# Reading an antibody interface with a RelE/ParE family toxin

The target is a type II toxin-antitoxin system RelE/ParE family toxin from Bacteroidota: MDDLIEVKWTERSLSNAQDIKEYIRVKFTKKEVRKFENLLKQFETTVSNFPTLYPESENQKPLRRAVIHKHTTVYYIFKENAVTVIAMKDNRKLKPKG

The starting antibody Fv, with its heavy (H:) and light (L:) chains each numbered sequentially: VH: EVQLVQSGAEVKKPGESLKISCKGSGYTFTNYYIGWVRQMPGKGLEWMGLINPRDGYLEYSPSFQGQVTISADKSITTAYLQWSSLKASDTAMYYCARITADGLALRMSWGQGTLVTVSS VL: DIVMTQTPLSSPVTLGQPASISCRSSQSLLGASNNHLLSWLQQRPGQPPRLLIYEASKRFSGVPDRFSGSGAGTDFTLKISRVEAEDVGVYYCMQIVNRHLTFGGGTKVEIK

This is the structural model for those sequences.
Amino acid sequence: MDDLIEVKWTERSLSNAQDIKEYIRVKFTKKEVRKFENLLKQFETTVSNFPTLYPESENQKPLRRAVIHKHTTVYYIFKENAVTVIAMKDNRKLKPKG
Amino acid sequence: EVQLVQSGAEVKKPGESLKISCKGSGYTFTNYYIGWVRQMPGKGLEWMGLINPRDGYLEYSPSFQGQVTISADKSITTAYLQWSSLKASDTAMYYCARITADGLALRMSWGQGTLVTVSS
Amino acid sequence: DIVMTQTPLSSPVTLGQPASISCRSSQSLLGASNNHLLSWLQQRPGQPPRLLIYEASKRFSGVPDRFSGSGAGTDFTLKISRVEAEDVGVYYCMQIVNRHLTFGGGTKVEIK
């Protein structure tokens, strides 16, 4: 079976991931950074097998919103048999008041 | 509140056609794959395949390829499983399931099942 | 396809005693992030299956802590520390390495 869905990352999503890792490195530990990296690898595997597991955002179709951990949300689209990760955020870095 | 409601039990003879249904409600039907699972009497679960209701993308388990047809009509939020010519060996309970995730945990929201009995 | 083999086929258990169910896969279920893509399902009589354990050892929300999962690679175990009447049913392992999901043959847990 070689039908895995291709997963692509935009410059924005790569930048978001780097910013979150730096935040975790400064506020916590290398162990927590590694956990975050593993979380993203798990997400890639998950959506490469099942790209429609997560619902479309009501406000920004066709953007799908994946809450993959308590603090981590990944935004992606599934189009033309490929997943494109558009952005991600960490709730701990968000606005002081949400 | 998510519900998958399947059509009622069927008693059929070999050679007859059949189309059973799975109606989804309480969610946006076109956002999720629907899968089908067979459970023969006294036996375990068997994955049959799935459909993306939005665009009709299909994937069949190899042992079911060419044996059944999976389809969907998104205008009435309904998925279907059908046979052109039933065999006695098609006697089974058939479940539809909405495939979702909670975090990274894959889960299924199951319909109640449709019992299909094929006997002469 | 990944073949999943469960033992035992039937597990009659005295109420309050433990039960242990084994699942073996024909190939490693280790995912890219060192997680094991193995789930355990419970099917109570007359009901569709429900999720108990995911990633080999993580309990799904609302699942009692008497259920625990363990294992790695190709060998996995589900344990029920003290079987209760509501635990009667058939238990299945399921691999989610790819979209061609496969299930173990099932283990029937019953009160003797």

Every structure and every shift in binding described here comes from prediction, not from measurement.

## Step 1

Q: Does H:Ile99→Arg, in CDR-H3, favour or disfavour binding to the target?

A: It is predicted to disfavour binding. The isoleucine only grazes target Phe50 and Leu53, and with arginine the antibody cannot be placed reliably on the target. A long, charged side chain is probably a poor neighbour for these hydrophobic residues. The starting design remains our baseline.

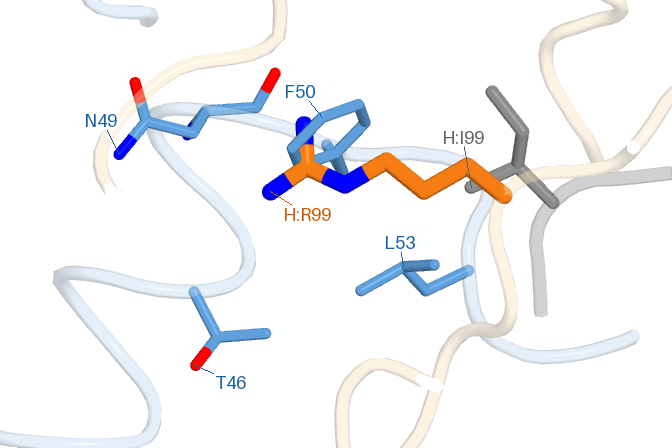
H:Ile99→Arg overlaid on the baseline pose near target Thr46, Asn49, Phe50 and Leu53, with the old side chain gray, the new one orange and target residues blue. Dashes in these pictures mark polar contacts in a single prediction; the description keeps to bonds found in a majority of the models.

## Step 2

Q: Does H:Leu106→Phe, also in CDR-H3, affect how the antibody binds?

A: It seems to: predicted binding weakens, so we keep leucine. It rests against target Phe50 and Leu53, whereas the variant has no dependable bound arrangement. Both side chains are hydrophobic, which suggests that the trouble is the size or flat shape of the ring.

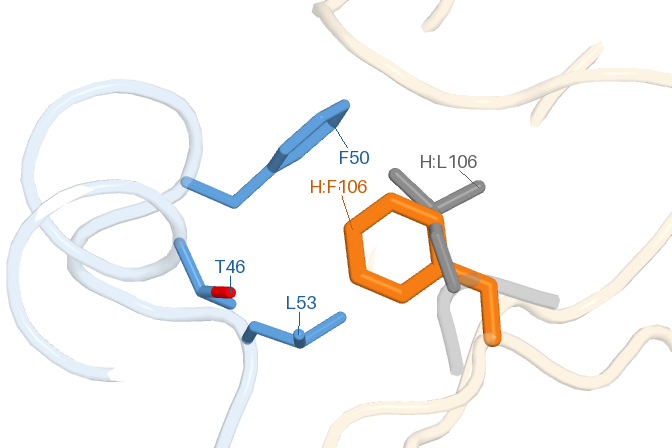
H:Leu106→Phe beside target Thr46, Phe50 and Leu53.

## Step 3

Q: What do you predict L:Glu55→Ala, in CDR-L2, does to complex formation?

A: Complex formation is predicted to be disfavoured, and the change is dropped. The glutamate makes only glancing contact with target Gln42, and the alanine variant's position is uncertain. So faint a contact does not explain the loss, though the carboxylate may help organise nearby loops.

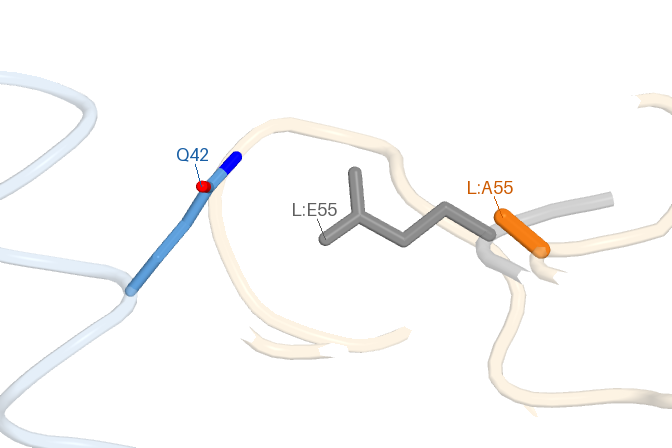
L:Glu55→Ala beside target Gln42.

## Step 4

Q: Does H:Leu104→Arg, in CDR-H3, reduce binding to the target?

A: Yes, it is predicted to, and the baseline stands. The leucine nestles against target Gln42, Phe43 and Ile68, while arginine yields no trustworthy model of the complex. Burying a charge against this largely nonpolar patch would mean stripping away its water with little in return, a likely source of the penalty.

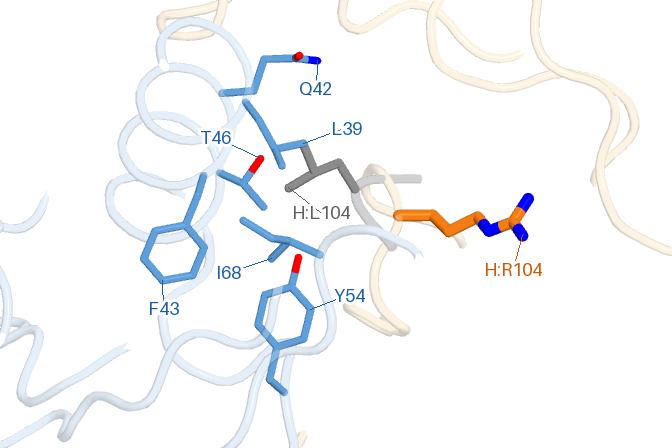
H:Leu104→Arg overlaid on the baseline pose, among target Leu39, Gln42, Phe43, Thr46, Tyr54 and Ile68.

## Step 5

Q: How does the antibody with H:Ala101→Met, in CDR-H3, compare with the baseline?

A: It probably underperforms the baseline, so alanine stays. Its methyl group sits against target Leu53 and Tyr54, and the methionine variant cannot be positioned with confidence. Methionine offers more hydrophobic surface, but where a methyl already reaches the target there may be no room for it.

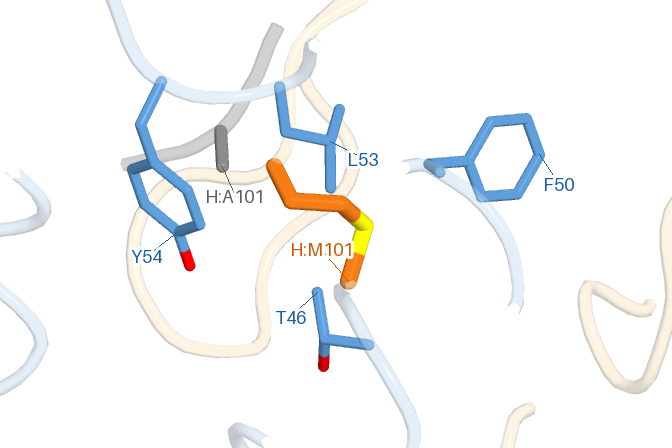
H:Ala101→Met overlaid on the baseline pose, near target Thr46, Phe50, Leu53 and Tyr54.

## Step 6

Q: Is H:Tyr32→Trp, in CDR-H1, harmful or helpful?

A: Neither, apparently: the prediction is about the same, and we keep tyrosine. Neither ring holds a consistent contact with the target. A residue can belong to a CDR without belonging to the interface, which may be why this exchange of aromatics matters so little.

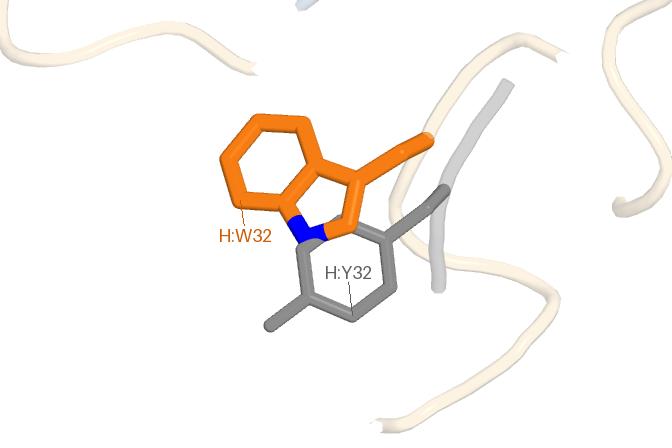
H:Tyr32→Trp, with the baseline overlaid on the variant's pose and no target residue near enough to draw.

## Step 7

Q: Would you say L:Leu101→Met, in CDR-L3, favours or disfavours binding?

A: It disfavours binding in the prediction and is set aside. The leucine lies against target Phe50, as do H:Tyr33, H:Leu50 and H:Leu106. With methionine, no clear binding mode emerges. The fit around that ring may depend on leucine's branched shape, which a more flexible, unbranched chain would not reproduce.

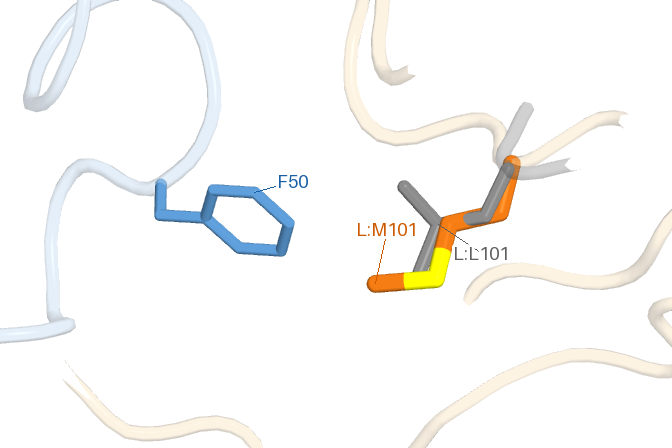
L:Leu101→Met beside target Phe50.

## Step 8

Q: Can you tell whether H:Ala101→Phe affects binding?

A: It seems to: modelled binding weakens, and alanine again stays. Its close fit against target Leu53 and Tyr54 gives way to a complex too uncertain to interpret. We might imagine a ring stacking on that tyrosine, but flexible methionine and rigid phenylalanine both lose here, which points to limited space.

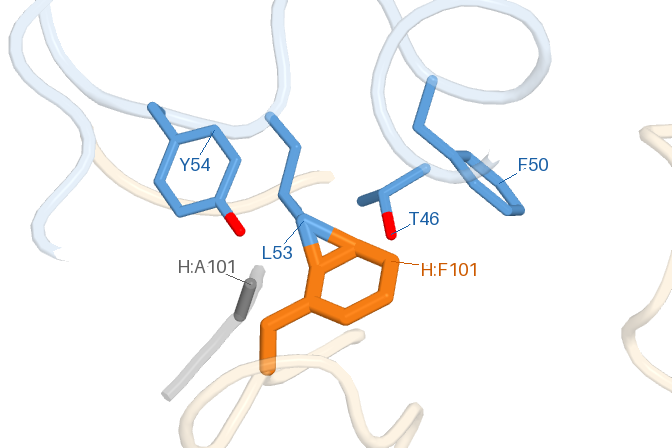
H:Ala101→Phe among target Thr46, Phe50, Leu53 and Tyr54.

## Step 9

Q: What outcome do you expect from H:Leu106→Gly for complex formation?

A: Complex formation is predicted to be disfavoured, leaving the baseline as it is. Glycine removes the side chain that meets target Phe50 and Leu53 and may loosen CDR-H3, and the variant has no reliable placement. With phenylalanine also losing in step 2, the site appears to prefer something of leucine's size and shape.

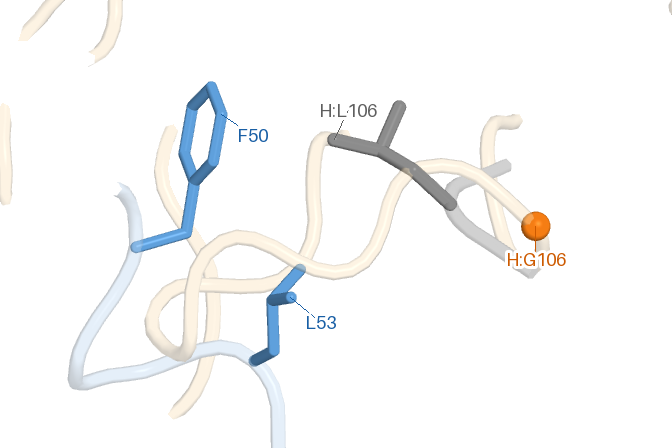
H:Leu106→Gly overlaid on the baseline pose, beside target Phe50 and Leu53.

## Step 10

Q: Does H:Gly103→Ile, in CDR-H3, reduce binding?

A: Yes, computed binding falls, so we keep glycine. It forms a backbone hydrogen bond to target Tyr54, while the variant's contacts cannot be read with confidence. Glycine permits close approach and unusual backbone angles, and a bulky, branched residue could deny the loop either one.

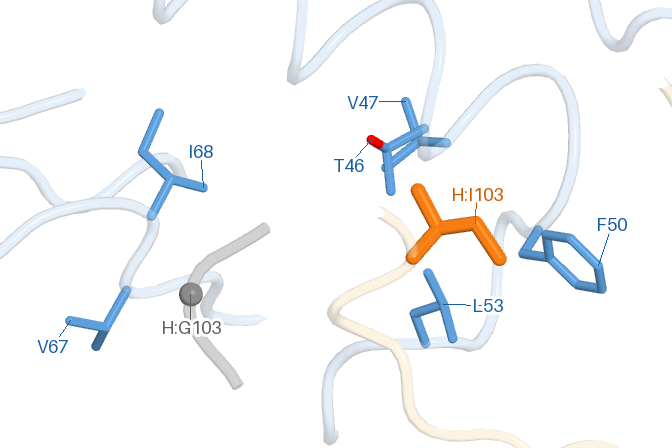
H:Gly103→Ile overlaid on the baseline pose, among target Thr46, Val47, Phe50, Leu53, Val67 and Ile68.

## Step 11

Q: How would you rate H:Leu104→Val against the baseline?

A: It probably matches the baseline, and leucine is retained. Valine keeps the contacts with target Gln42, Phe43 and Ile68, and adds one with Leu39 and a backbone hydrogen bond to Thr46. Elsewhere, target Asp2 gains a salt bridge with L:Arg99 but also comes near the like charge of H:Glu59, so gains and costs may cancel. Set beside arginine in step 4, this suggests that nonpolar character matters more here than exact length.

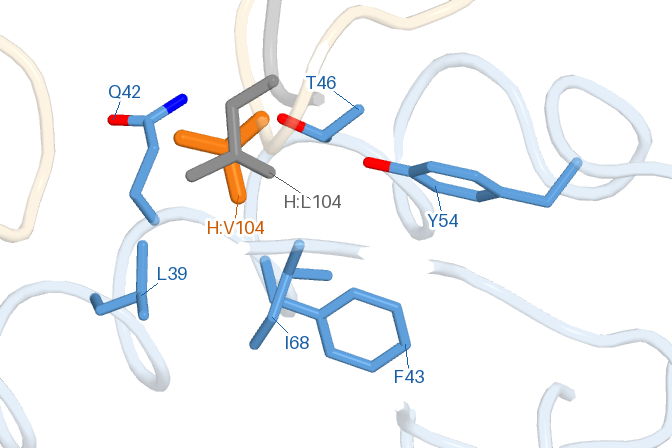
H:Leu104→Val among target Leu39, Gln42, Phe43, Thr46, Tyr54 and Ile68.

## Step 12

Q: Is L:Ala32→Ser, in CDR-L1, harmful or helpful?

A: Harmful, according to the prediction, so it is not kept. The alanine brushes target Lys41 and Thr45, and with serine the bound arrangement becomes doubtful. An added hydroxyl can be costly if it loses water without finding a partner, but these light contacts do not settle the cause.

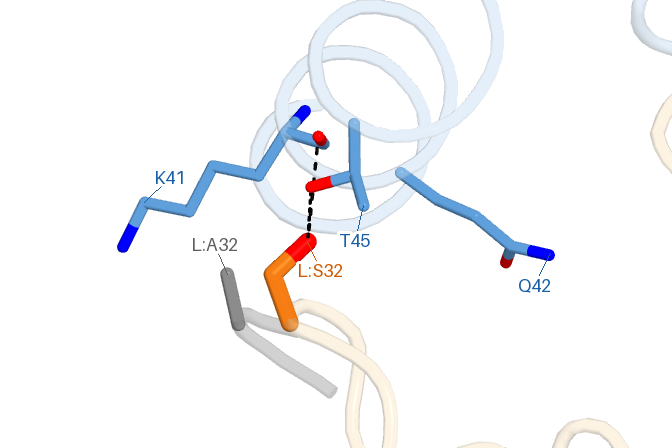
L:Ala32→Ser near target Lys41, Gln42 and Thr45.

## Step 13

Q: Does H:Gly103→Ser favour or disfavour binding?

A: It is expected to disfavour binding, and glycine stays. The baseline has its backbone hydrogen bond to target Tyr54, whereas the variant gives no convincing complex. Small, polar serine loses, as does large, nonpolar isoleucine, so the difficulty may lie in having any side chain at this point in CDR-H3.

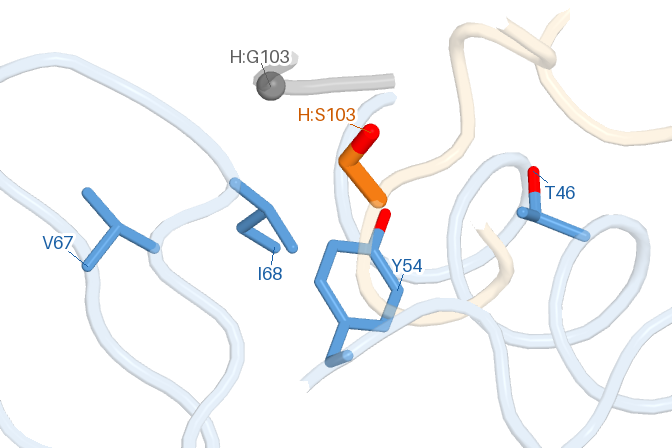
H:Gly103→Ser overlaid on the baseline pose, near target Thr46, Tyr54, Val67 and Ile68.

## Step 14

Q: Does H:Thr100→Tyr, in CDR-H3, make a difference to binding?

A: It seems to: predicted binding improves, and this variant becomes the baseline. Threonine and tyrosine both merely skim target Leu53, so direct contacts do not account for the gain. The ring might help steady the loop, though that is conjecture.

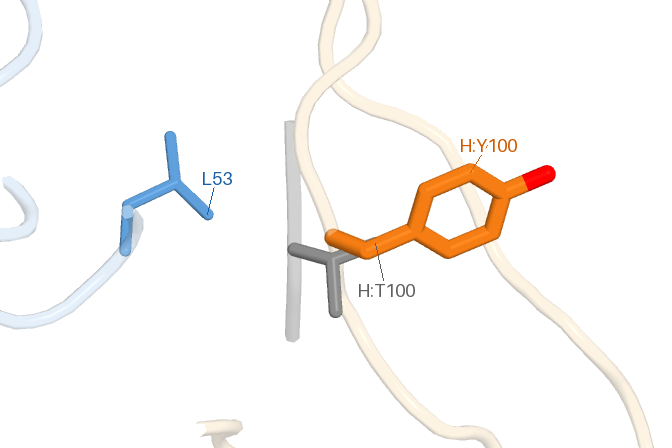
H:Thr100→Tyr beside target Leu53.

## Step 15

Q: With H:Tyr100 in place, what do you predict H:Ala101→Val does to complex formation?

A: Complex formation is predicted to be strongly disfavoured, and we keep alanine. It fits against target Leu53 and Tyr54, while valine leaves the antibody without a credible placement. Valine branches right next to the backbone, where crowding is hard to relieve. As with methionine and phenylalanine, lack of room is the likeliest reading.

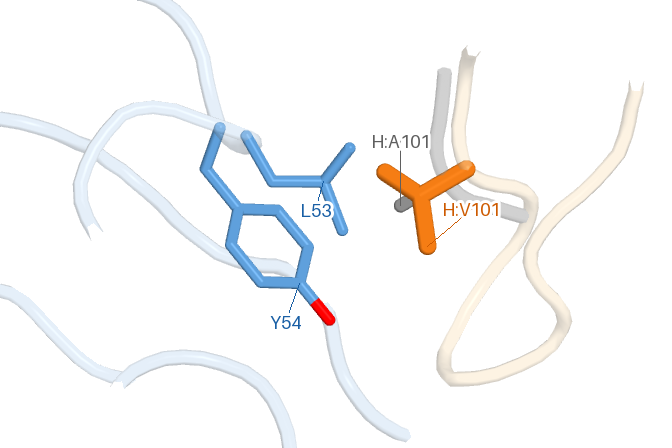
H:Ala101→Val beside target Leu53 and Tyr54.

## Step 16

Q: Does L:Asn35→Val, in CDR-L1, reduce binding?

A: No, it increases predicted binding, and valine joins H:Tyr100 in the baseline. Just before this change the asparagine only lightly touches target Gln42. Valine has no persistent target contact, and L:Ser33 also loses its contact with target Asn38. These losses do not explain an improvement, which may instead come from the shape of the loop.

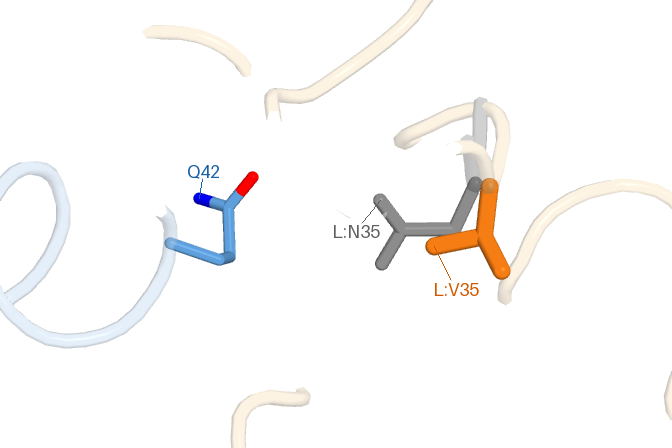
L:Asn35→Val near target Gln42.

## Step 17

Q: How does L:Ser33→Lys, also in CDR-L1, fare against the baseline?

A: It probably underperforms by a wide margin, so serine stays. The serine lies against target Gln42, and no well-defined complex is found with lysine. A long side chain may not fit so near the target's helix, and its positive charge could be unwelcome near target Lys41.

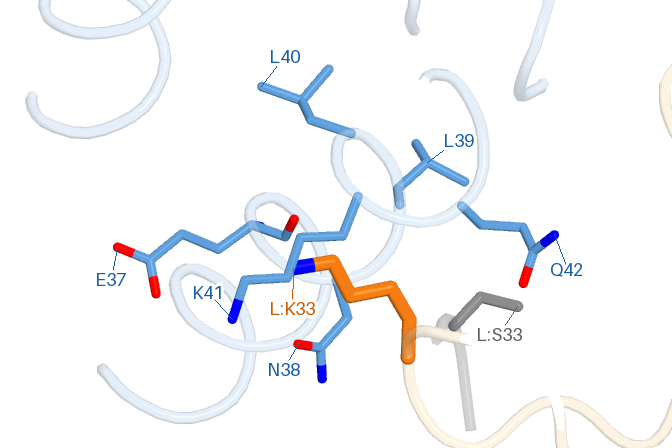
L:Ser33→Lys overlaid on the baseline pose, alongside target Glu37 through Gln42.

## Step 18

Q: Is H:Met108→Phe, in CDR-H3, harmful or helpful?

A: Helpful, apparently: the prediction improves, and the change is carried forward. Neither residue keeps a contact with the target. With phenylalanine, however, H:Tyr33 gains a contact with target Leu53, and H:Leu106 recovers the one it has with that residue in the starting design. The ring may act indirectly, supporting the residues that do meet the target.

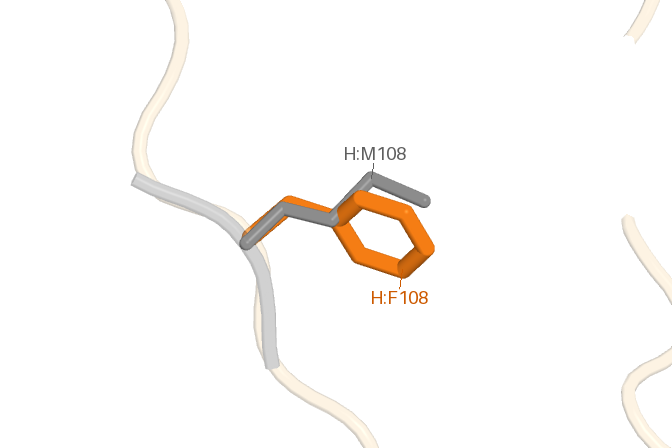
H:Met108→Phe, with no target residue near enough to draw.

## What this target wants from a binder

The best design overall combines H:Thr100→Tyr, L:Asn35→Val and H:Met108→Phe: VH: EVQLVQSGAEVKKPGESLKISCKGSGYTFTNYYIGWVRQMPGKGLEWMGLINPRDGYLEYSPSFQGQVTISADKSITTAYLQWSSLKASDTAMYYCARIYADGLALRFSWGQGTLVTVSS VL: DIVMTQTPLSSPVTLGQPASISCRSSQSLLGASNVHLLSWLQQRPGQPPRLLIYEASKRFSGVPDRFSGSGAGTDFTLKISRVEAEDVGVYYCMQIVNRHLTFGGGTKVEIK

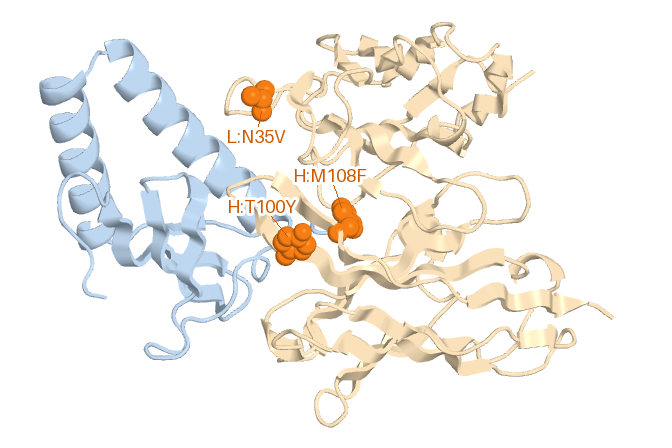
The whole final complex, with the target pale blue, the antibody pale orange and the side chains that differ from the start as orange spheres.

This design is predicted to do far better than the starting one, although its modelled interface carries only moderate confidence.

The predictions favour a closely fitted hydrophobic centre. Target Phe50 is met by H:Leu50, H:Leu106 and L:Arg99, and target Leu53 by H:Tyr33, H:Ala101 and H:Leu106. Beside target Tyr54 they favour very small residues, H:Ala101 and H:Gly103, the latter making a backbone hydrogen bond. H:Leu104 covers target Leu39, Gln42, Phe43 and Ile68, and valine serves about equally well there. H:Leu106 and L:Leu101 are preferred to the replacements tried, though the latter is not among the final design's main contacts.

Polar contacts surround this centre in the model. H:Tyr33 and H:Asn52 form hydrogen bonds with target Thr52, and H:Arg54 pairs with target Glu56 while lying near the like charge of target Lys61. L:Arg99 forms hydrogen bonds with target Asn49 and the backbone of Asp2 and Asp3. None of these antibody positions is varied, so their individual worth is untested. At target Gln42, the small residues L:Ala32 and L:Ser33 supply backbone hydrogen bonds.

The predictions argue against added bulk at H:Ala101 or H:Gly103, a hydroxyl at L:Ala32, trimming L:Glu55 to alanine, and long, positive side chains at H:Ile99, H:Leu104 or L:Ser33. They favour preserving the snug centre and adjusting loop positions that have little or no contact with the target, here with the aromatics H:Tyr100 and H:Phe108 and the nonpolar L:Val35.